The target is arginine--tRNA ligase from Bacteroidota.

Target sequence: MAAKEKSLIKLLYDYPTTVELAAQNLSPAMIANYVYDLAKEFNQFYQEITILKEEDSGKRTFRLALSEFTGNTIKSAMALLGIEVPERM

Starting nanobody, numbered sequentially along the chain: QVQLQESGGGLVQAGGSLRLSCTVSGRTSDIIAMGWFRQAAGKGREFVAAMFWDGGSTYHTDSVKGRFTISKDSAKNTMYLQMNSLKPEDTAVYYCAHVFFLDLGTGELIVDNWGQGTQVTVSS

Predicted complex (target, then binder):
């Protein structure tokens, strides 16, 4: 598994704990900082690991699922901050 | 955390050119991706172009390919939209956006902040 995949997965795994800590500390800033870190990590992952050019169908499927999970996590975090939801290209 | 200010809109004749600017302030070390959207009177907001801030990959909607070019000046934290060969159909309010999530496979974007918009009017 590529290093950027591992880093992204770890950050996604930490999301429920981050929400719990933010609630315990009454700190929306913790959610805001998390979503920035996640978006930054995803941007690096997306550009370094070209999902649509991956010839191995197993790796491509996993990376597409990882992209979907990341998008859903960002949407969830932004909803907690009261920010509106996605646009389409 | 990121604030956006557009400029460069105006009135132009068909076939003419304009360059829009979007200056980013605030949390500028964390710019992820940037985009341009537009909204014509009585219509929904539509995607025009986007780019990843690192790496510089750019994407344009089909109706503006070859005519519009998104670019940036990283030193100035400024994104541009060069609009050439303008048509009356390009008349709209143009918004810059900071984009947290850009997935080319699904066509999904997630915007965390919008500019106030700048009017572009293309007359015949």
């Amino acid at each position: 598994m590529a290093a950027k995949e591992k880093s992204l997965i770890k950050l996604l795994y930490d999301y429920p704990t981050t929400v719990e800590l933010a609630a315990q500390n009454l700190s929306p800033a913790m959610i805001a900082n998390y979503v920035y870190d996640l978006a930054k990590e995803f941007n690096q992952f997306y550009q370094e690991i070209t999902i649509l050019k991956e010839e191995d169908s197993g790796k491509r499927t996993f990376r597409l699922a990882l992209s979907e999970f990341t998008g859903n996590t960002i949407k969830s975090a932004m909803a907690l901050l009261g920010i509106e939801v996605p646009e389409r290209m | 955390q990121v604030q956006l200010q557009e400029s460069g809109g105006g009135l132009v004749q068909a076939g003419g050119s304009l360059r829009l600017s979007c200056t980013v302030s605030g949390r500028t070390s964390d710019i992820i991706a940037m985009g341009w959207f537009r909204q014509a009177a009585g219509k929904g907001r539509e995607f025009v172009a986007a780019m990843f801030w690192d790496g510089g990959s750019t994407y344009h909607t089909d109706s503006v390919k070859g005519r519009f070019t998104i670019s940036k000046d990283s030193a100035k934290n400024t994104m541009y939209l060069q609009m050439n060969s303008l048509k009356p159909e390009d008349t709209a309010v143009y918004y810059c956006a900071h984009v947290f999530f850009l997935d080319l496979g699904t066509g999904e974007l997630i915007v965390d902040n919008w500019g106030q918009g700048t009017q572009v009017t293309v007359s015949s």

All structures and effects on binding described here are computed predictions, not measurements.

The first mutant, D103N with G105N in the binder's CDR3, is expected to leave binding about as it is. Residue 103 trades its hydrogen bond to target Y46 for contact with F42, while the new asparagine at 105 lies against target Y46 and L64 and makes a backbone hydrogen bond to Y46. Losses at target T70, K75 and R88 may offset these gains. The starting design remains the parent sequence, on which each mutant is built until one improves on it.

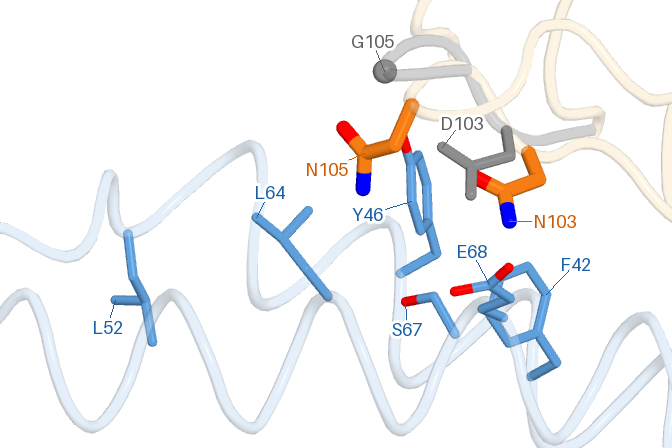
D103N and G105N near target F42, Y46 and L64, with old side chains gray, new ones orange and target residues blue. Dashes in these pictures mark polar contacts in a single prediction; the text follows the consensus of the predictions, so the two can differ.

With F100L and G105N, the mutant is predicted to bind more weakly than the parent sequence. Binder F100 rests on target helix residues V35, Y36, A39 and M78. The mutant cannot be placed reliably, so contacts cannot explain the decline.

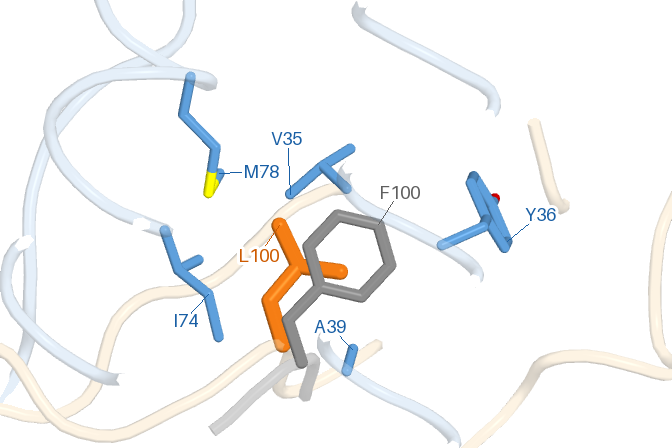
F100L overlaid on the parent pose, beside target V35, Y36, A39 and M78.

The CDR1 pair D30N and I32V is modelled as affinity-preserving. Valine covers the same target residues as isoleucine, A39, K40 and N43. The neutral asparagine loses the salt bridge to target K40, while binder D112 gains a hydrogen bond to target Y36, perhaps in compensation. Neither mutation is kept.

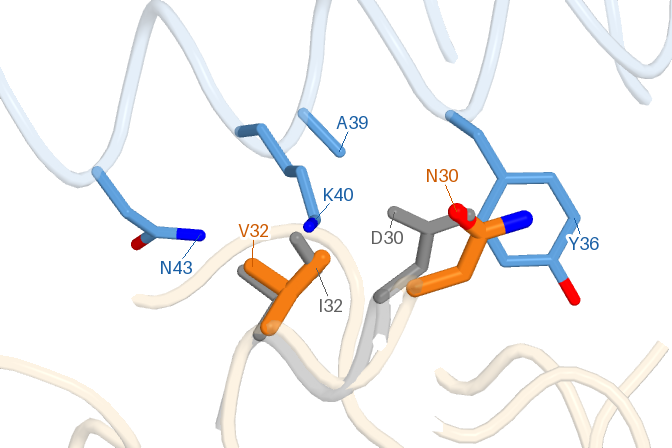
D30N and I32V beside target Y36, A39, K40 and N43.

G107Y with I110N is expected to weaken binding greatly. In the parent, binder G107 pairs its backbone with target M89, and I110 occupies a largely nonpolar patch formed by target G71, I74, K75, M78 and P86. No dependable complex emerges. An amide in that patch and a bulky ring replacing glycine are both plausible liabilities.

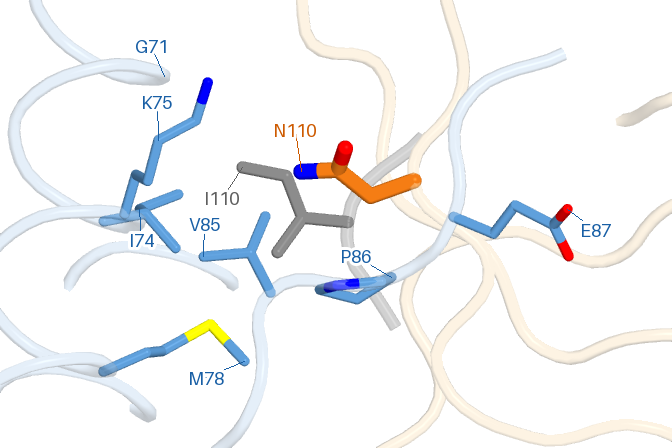
I110N among target G71, I74, K75, M78 and P86.

Set against the parent sequence, the F100L and I110L mutant is predicted to bind much more tightly. Binder L100 keeps the ring's contacts and adds target I74, while L110 exchanges target M78 for V85. Next door, binder V111 now pairs its backbone with target V85 and touches E87, and binder D112 hydrogen-bonds to target Y36. The two leucines may let CDR3 settle closer to the target's C-terminal segment, though their contributions cannot be separated. Both are carried forward.

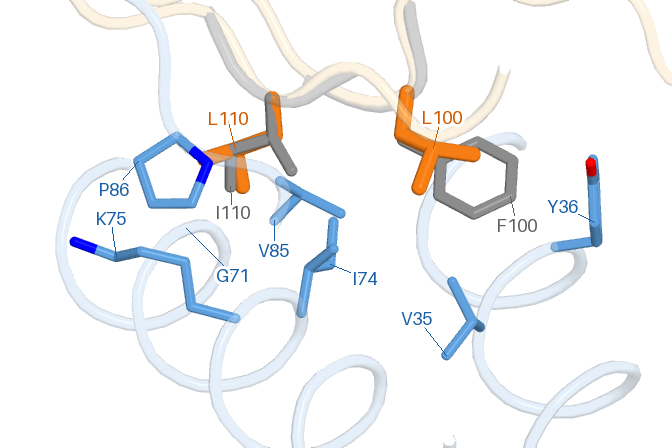
F100L and I110L with target V35, Y36, I74, V85 and P86.

L102M with G105N comes out as affinity-enhancing in the prediction. Methionine maintains the leucine's contact with target M89, and asparagine reaches target L64, where glycine had no stable partner. That extra surface may help, but G105N has also appeared in a neutral and an unfavorable pair, so it cannot take sole credit. Both mutations join the parent sequence.

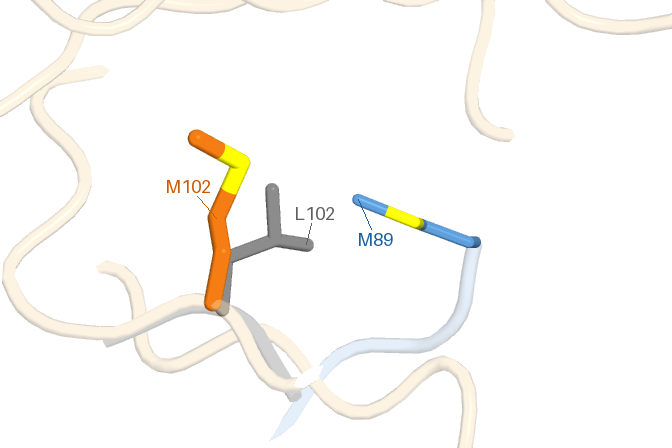
L102M beside target M89.

R27T with F52H is expected to weaken binding sharply. Binder residue 27 loses its hydrogen bond to target N33. In CDR2, histidine hydrogen-bonds to target N43 and stays against Y46, but gives up the phenylalanine's contact with Q47. Farther away, binder V111 loses its backbone bond to target V85, so some of the cost may be indirect.

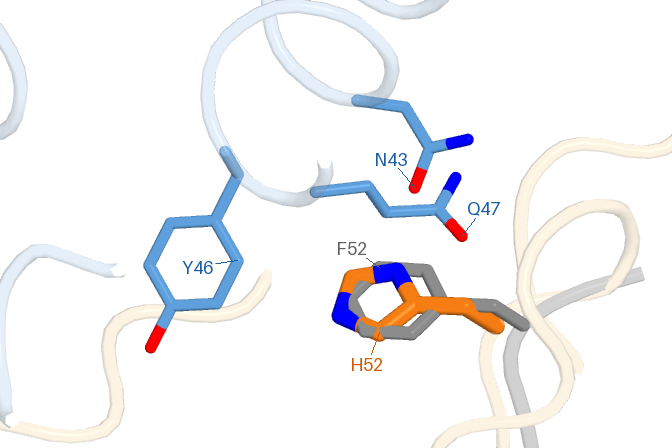
F52H beside target N43, Y46 and Q47.

Compared with the parent sequence, the F101S and L110I mutant is predicted to bind far more weakly, and its position on the target is uncertain. Binder F101 normally sits among target F42, T70, G71 and I74, a space that a small, polar serine would fill poorly. Undoing the leucine at 110 may add to the penalty.

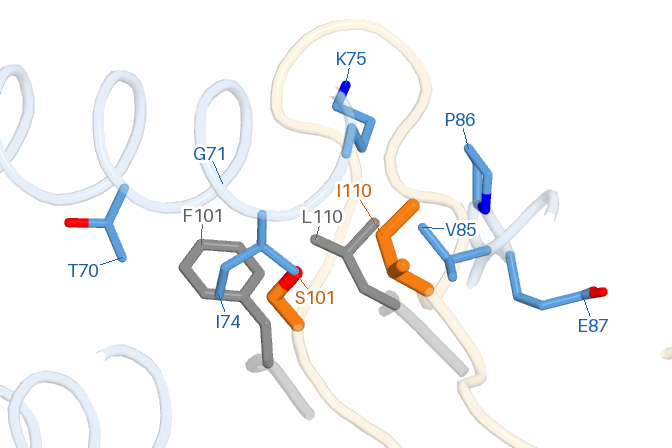
F101S and L110I overlaid on the parent pose, near target T70, G71, I74 and V85.

F52N with G107L is modelled as affinity-lowering. Asparagine replaces the ring's packing across target N43, Y46 and Q47 with a hydrogen bond to N43. Binder L107 keeps the backbone bond to target M89 and leans on that residue, while binder M102 loses its hold there, suggesting that the two compete for the same surface.

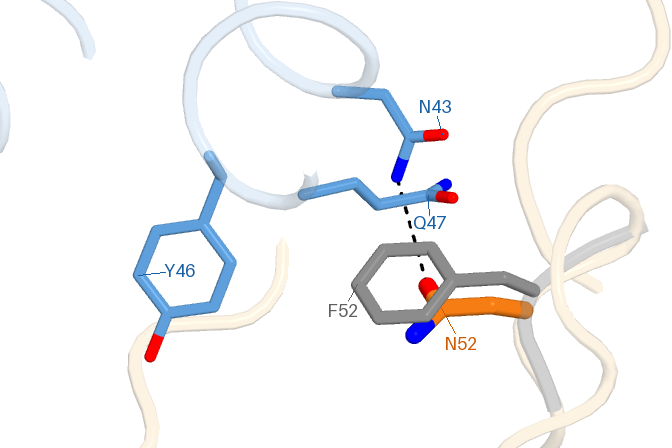
F52N with target N43, Y46 and Q47.

F101L with T106D is expected to reduce binding substantially. Aspartate preserves the backbone hydrogen bond to target R88, but leucine reaches only target F42, letting go of T70, G71 and I74. Binder L110 also slips off target G71 and V85. Together with the serine mutant, this suggests that the site needs the size of an aromatic ring.

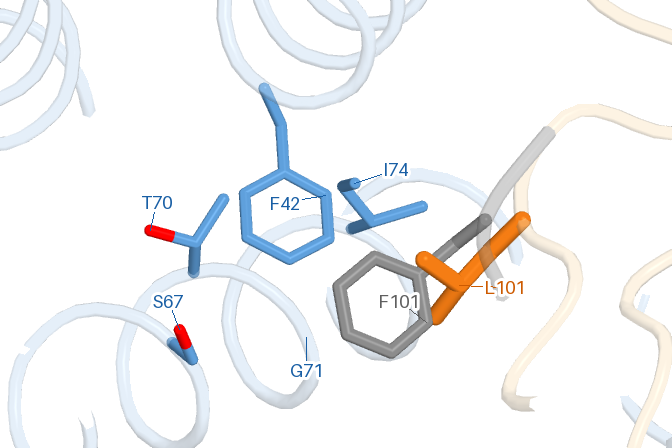
F101L among target F42, T70, G71 and I74.

The F52K and G107R mutant is predicted to bind much less tightly than the parent sequence. Lysine retains only target Y46 from the ring's contacts. Arginine keeps the backbone pairing with target M89 and adds a hydrogen bond to its main chain, but neither new charge finds a salt bridge. Binder L104 also loses its backbone bond to target Y46, hinting at a disturbed CDR3.

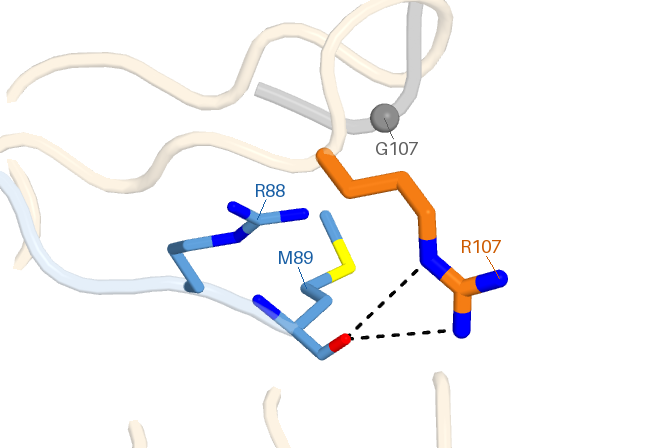
G107R beside target R88 and M89.

D54N with G107T is computed to be affinity-lowering. Locally both look useful: asparagine gains a backbone hydrogen bond to target Q47, and threonine bonds to target R88 while holding on to M89. However, binder L110 leaves target G71 and V85, and the backbone bond from binder V111 disappears. Those losses apparently outweigh the new polar contacts.

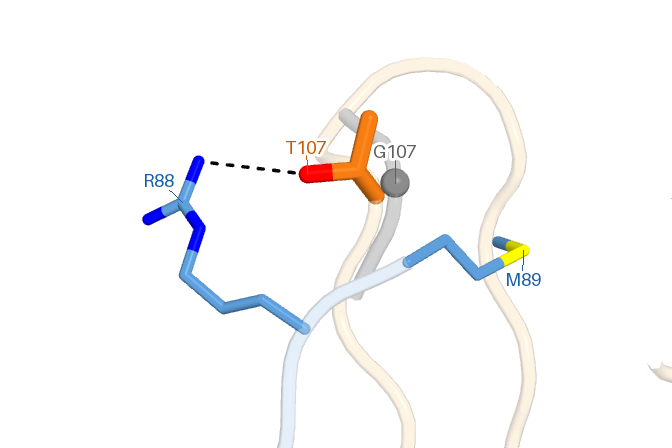
G107T beside target R88 and M89.

E108D with L109I is expected to weaken binding. Aspartate, one methylene shorter than glutamate, no longer makes the salt bridge to target K75. Isoleucine keeps the backbone bond to target E87 and the contact with M89, but stops packing against E87 and R88. Reach and branching seem to matter here even when charge and hydrophobicity are conserved.

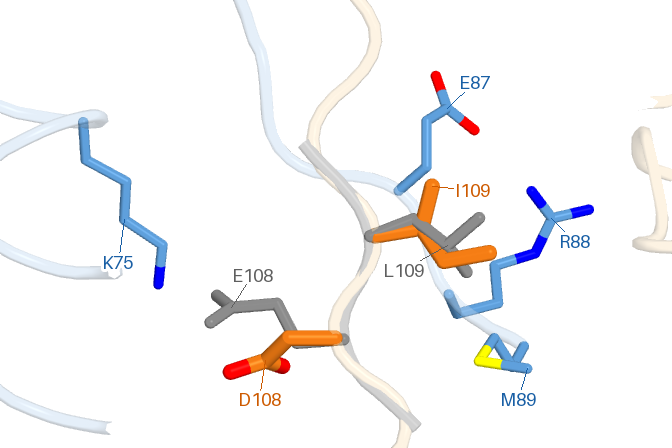
E108D and L109I with target K75, E87, R88 and M89.

Relative to the parent sequence, D103Y with L109F gives weaker predicted binding. Where aspartate only grazed the surface, tyrosine forms hydrogen bonds to target G71 and N72. Phenylalanine, however, loses the leucine's whole grip on target E87, R88 and M89. The binder's framework residues F37 and F47 also part from this segment, as though the larger ring cannot be accommodated.

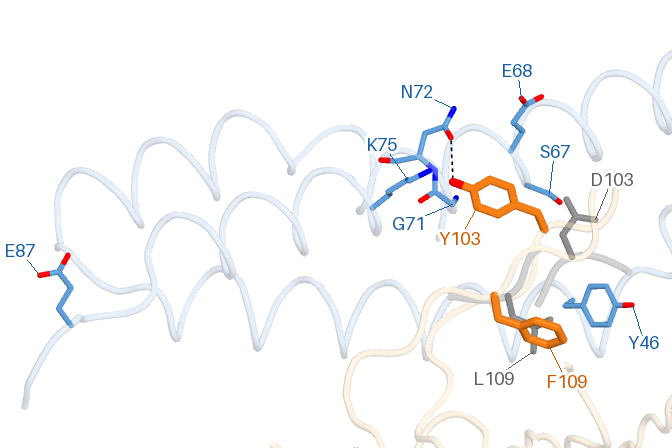
D103Y and L109F near target Y46, G71, N72 and E87.

R27I with F52N is modelled as affinity-enhancing. Isoleucine gives up the hydrogen bond to target N33 and only brushes Y36. Asparagine leaves target Y46 but hydrogen-bonds to N43 and this time stays against Q47, a sensible match of amide to amides. The contacts do not clearly explain the gain, but the ring at 52 is evidently dispensable, which casts suspicion on G107L in the earlier pairing. Both mutations enter the parent sequence.

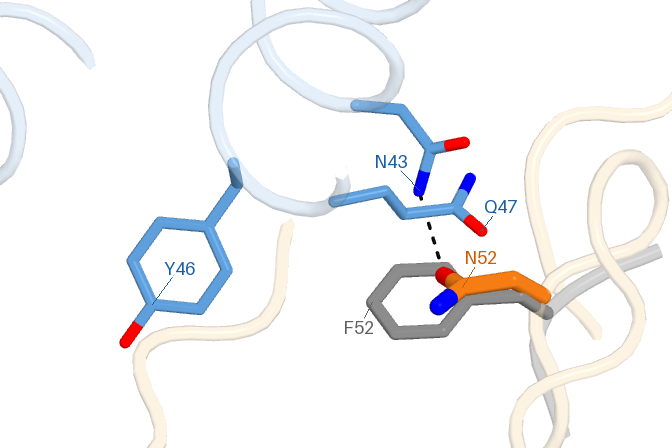
F52N beside target N43, Y46 and Q47.

S29T with L109K is expected to impair binding severely. Binder residue 29 loses contact with target Y36. Lysine abandons the leucine's packing and its backbone bond to target E87, and the salt bridge from binder R45 to that glutamate also breaks. Despite the nearby acid, position 109 seems better served by a nonpolar side chain.

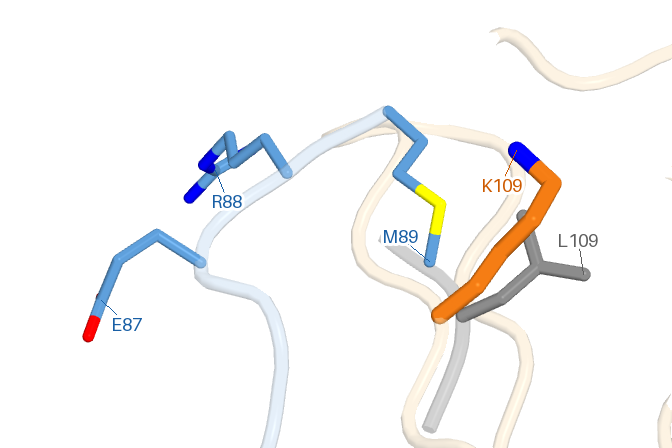
L109K beside target E87, R88 and M89.

Against the parent sequence, the D30S and L110F mutant is predicted to bind far more weakly. Serine loses the salt bridge to target K40, although the earlier D30N mutant tolerated that loss. Phenylalanine moves from target G71, I74 and V85 toward M78 and I83, and binder F101 loses target T70. The ring is the likelier culprit, probably too large to sit as leucine does.

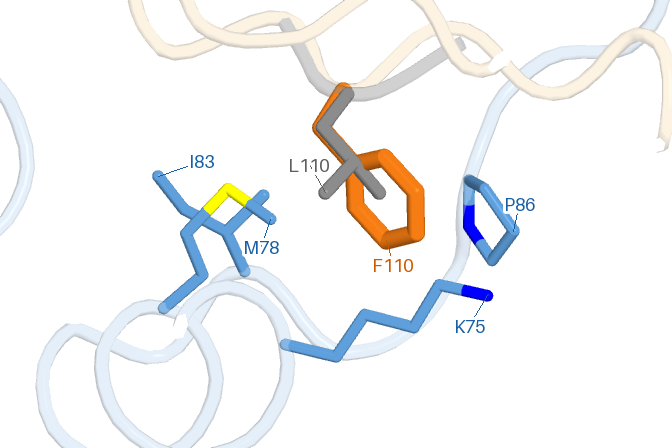
L110F near target K75, M78, I83 and P86, with the parent binder overlaid on the mutant pose.

G107L with D112L is computed to be strongly affinity-lowering. Leucine cannot reproduce the aspartate's hydrogen bond to target Y36, and replacing binder G107 again accompanies a decline. Without a trustworthy complex, the blame cannot be divided.

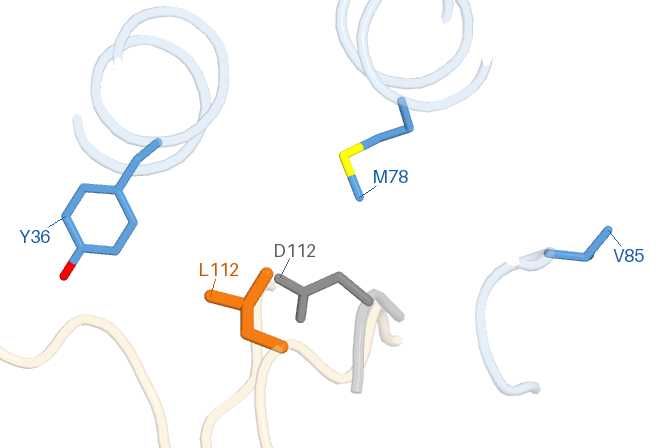
D112L near target Y36, M78 and V85.

L109F with D112Y is expected to weaken binding greatly, and it too yields no reliable placement. Phenylalanine at 109 has already failed to hold the target's E87 to M89 stretch, and swapping the small acid beside target Y36 for a bulky ring may compound the problem.

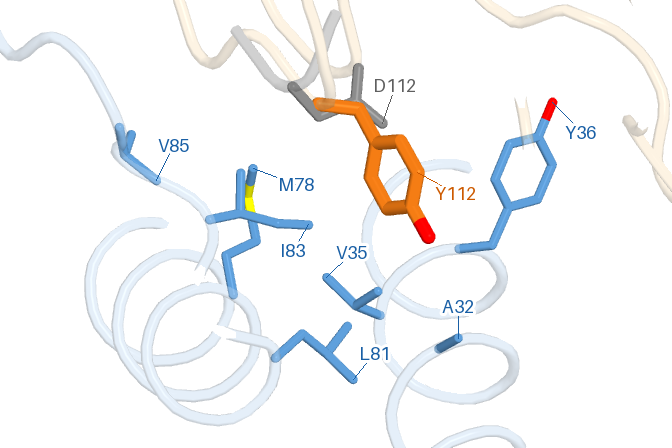
D112Y near target V35, Y36, M78 and I83.

The best design carries R27I, F52N, F100L, L102M, G105N and I110L. Its interface is confidently modelled, and it is predicted to bind much more tightly than the starting nanobody.

Final sequence: QVQLQESGGGLVQAGGSLRLSCTVSGITSDIIAMGWFRQAAGKGREFVAAMNWDGGSTYHTDSVKGRFTISKDSAKNTMYLQMNSLKPEDTAVYYCAHVLFMDLNTGELLVDNWGQGTQVTVSS

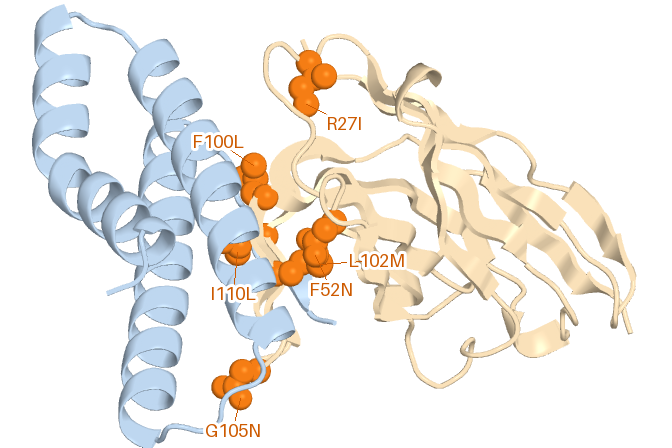
The final complex, with the target pale blue, the binder pale orange and side chains that differ from the start as orange spheres.

The predictions favor a binder whose CDR3 fits the target's helical face while pairing backbone to backbone with its C-terminal segment. On the helices, that means leucines at binder positions 100 and 110, phenylalanine at 101, a glutamate at 108 long enough to reach target K75, and aspartate at 112 for target Y36. Along the C-terminal segment, binder G107, L109 and V111 bond to target M89, E87 and V85 respectively, supported by binder F37, R45, F47 and M102. At the edge, asparagine suits binder position 52, beside target N43 and Q47, and position 105, beside target L64.

Since the mutations come in pairs, single-position rules remain inferences. Still, the predictions argue against adding a side chain at binder position 107, shrinking 101, replacing leucine at 109, or putting a polar or aromatic residue at 110. They also disfavor new hydrogen bonds gained at the expense of CDR3's existing packing and backbone pairing.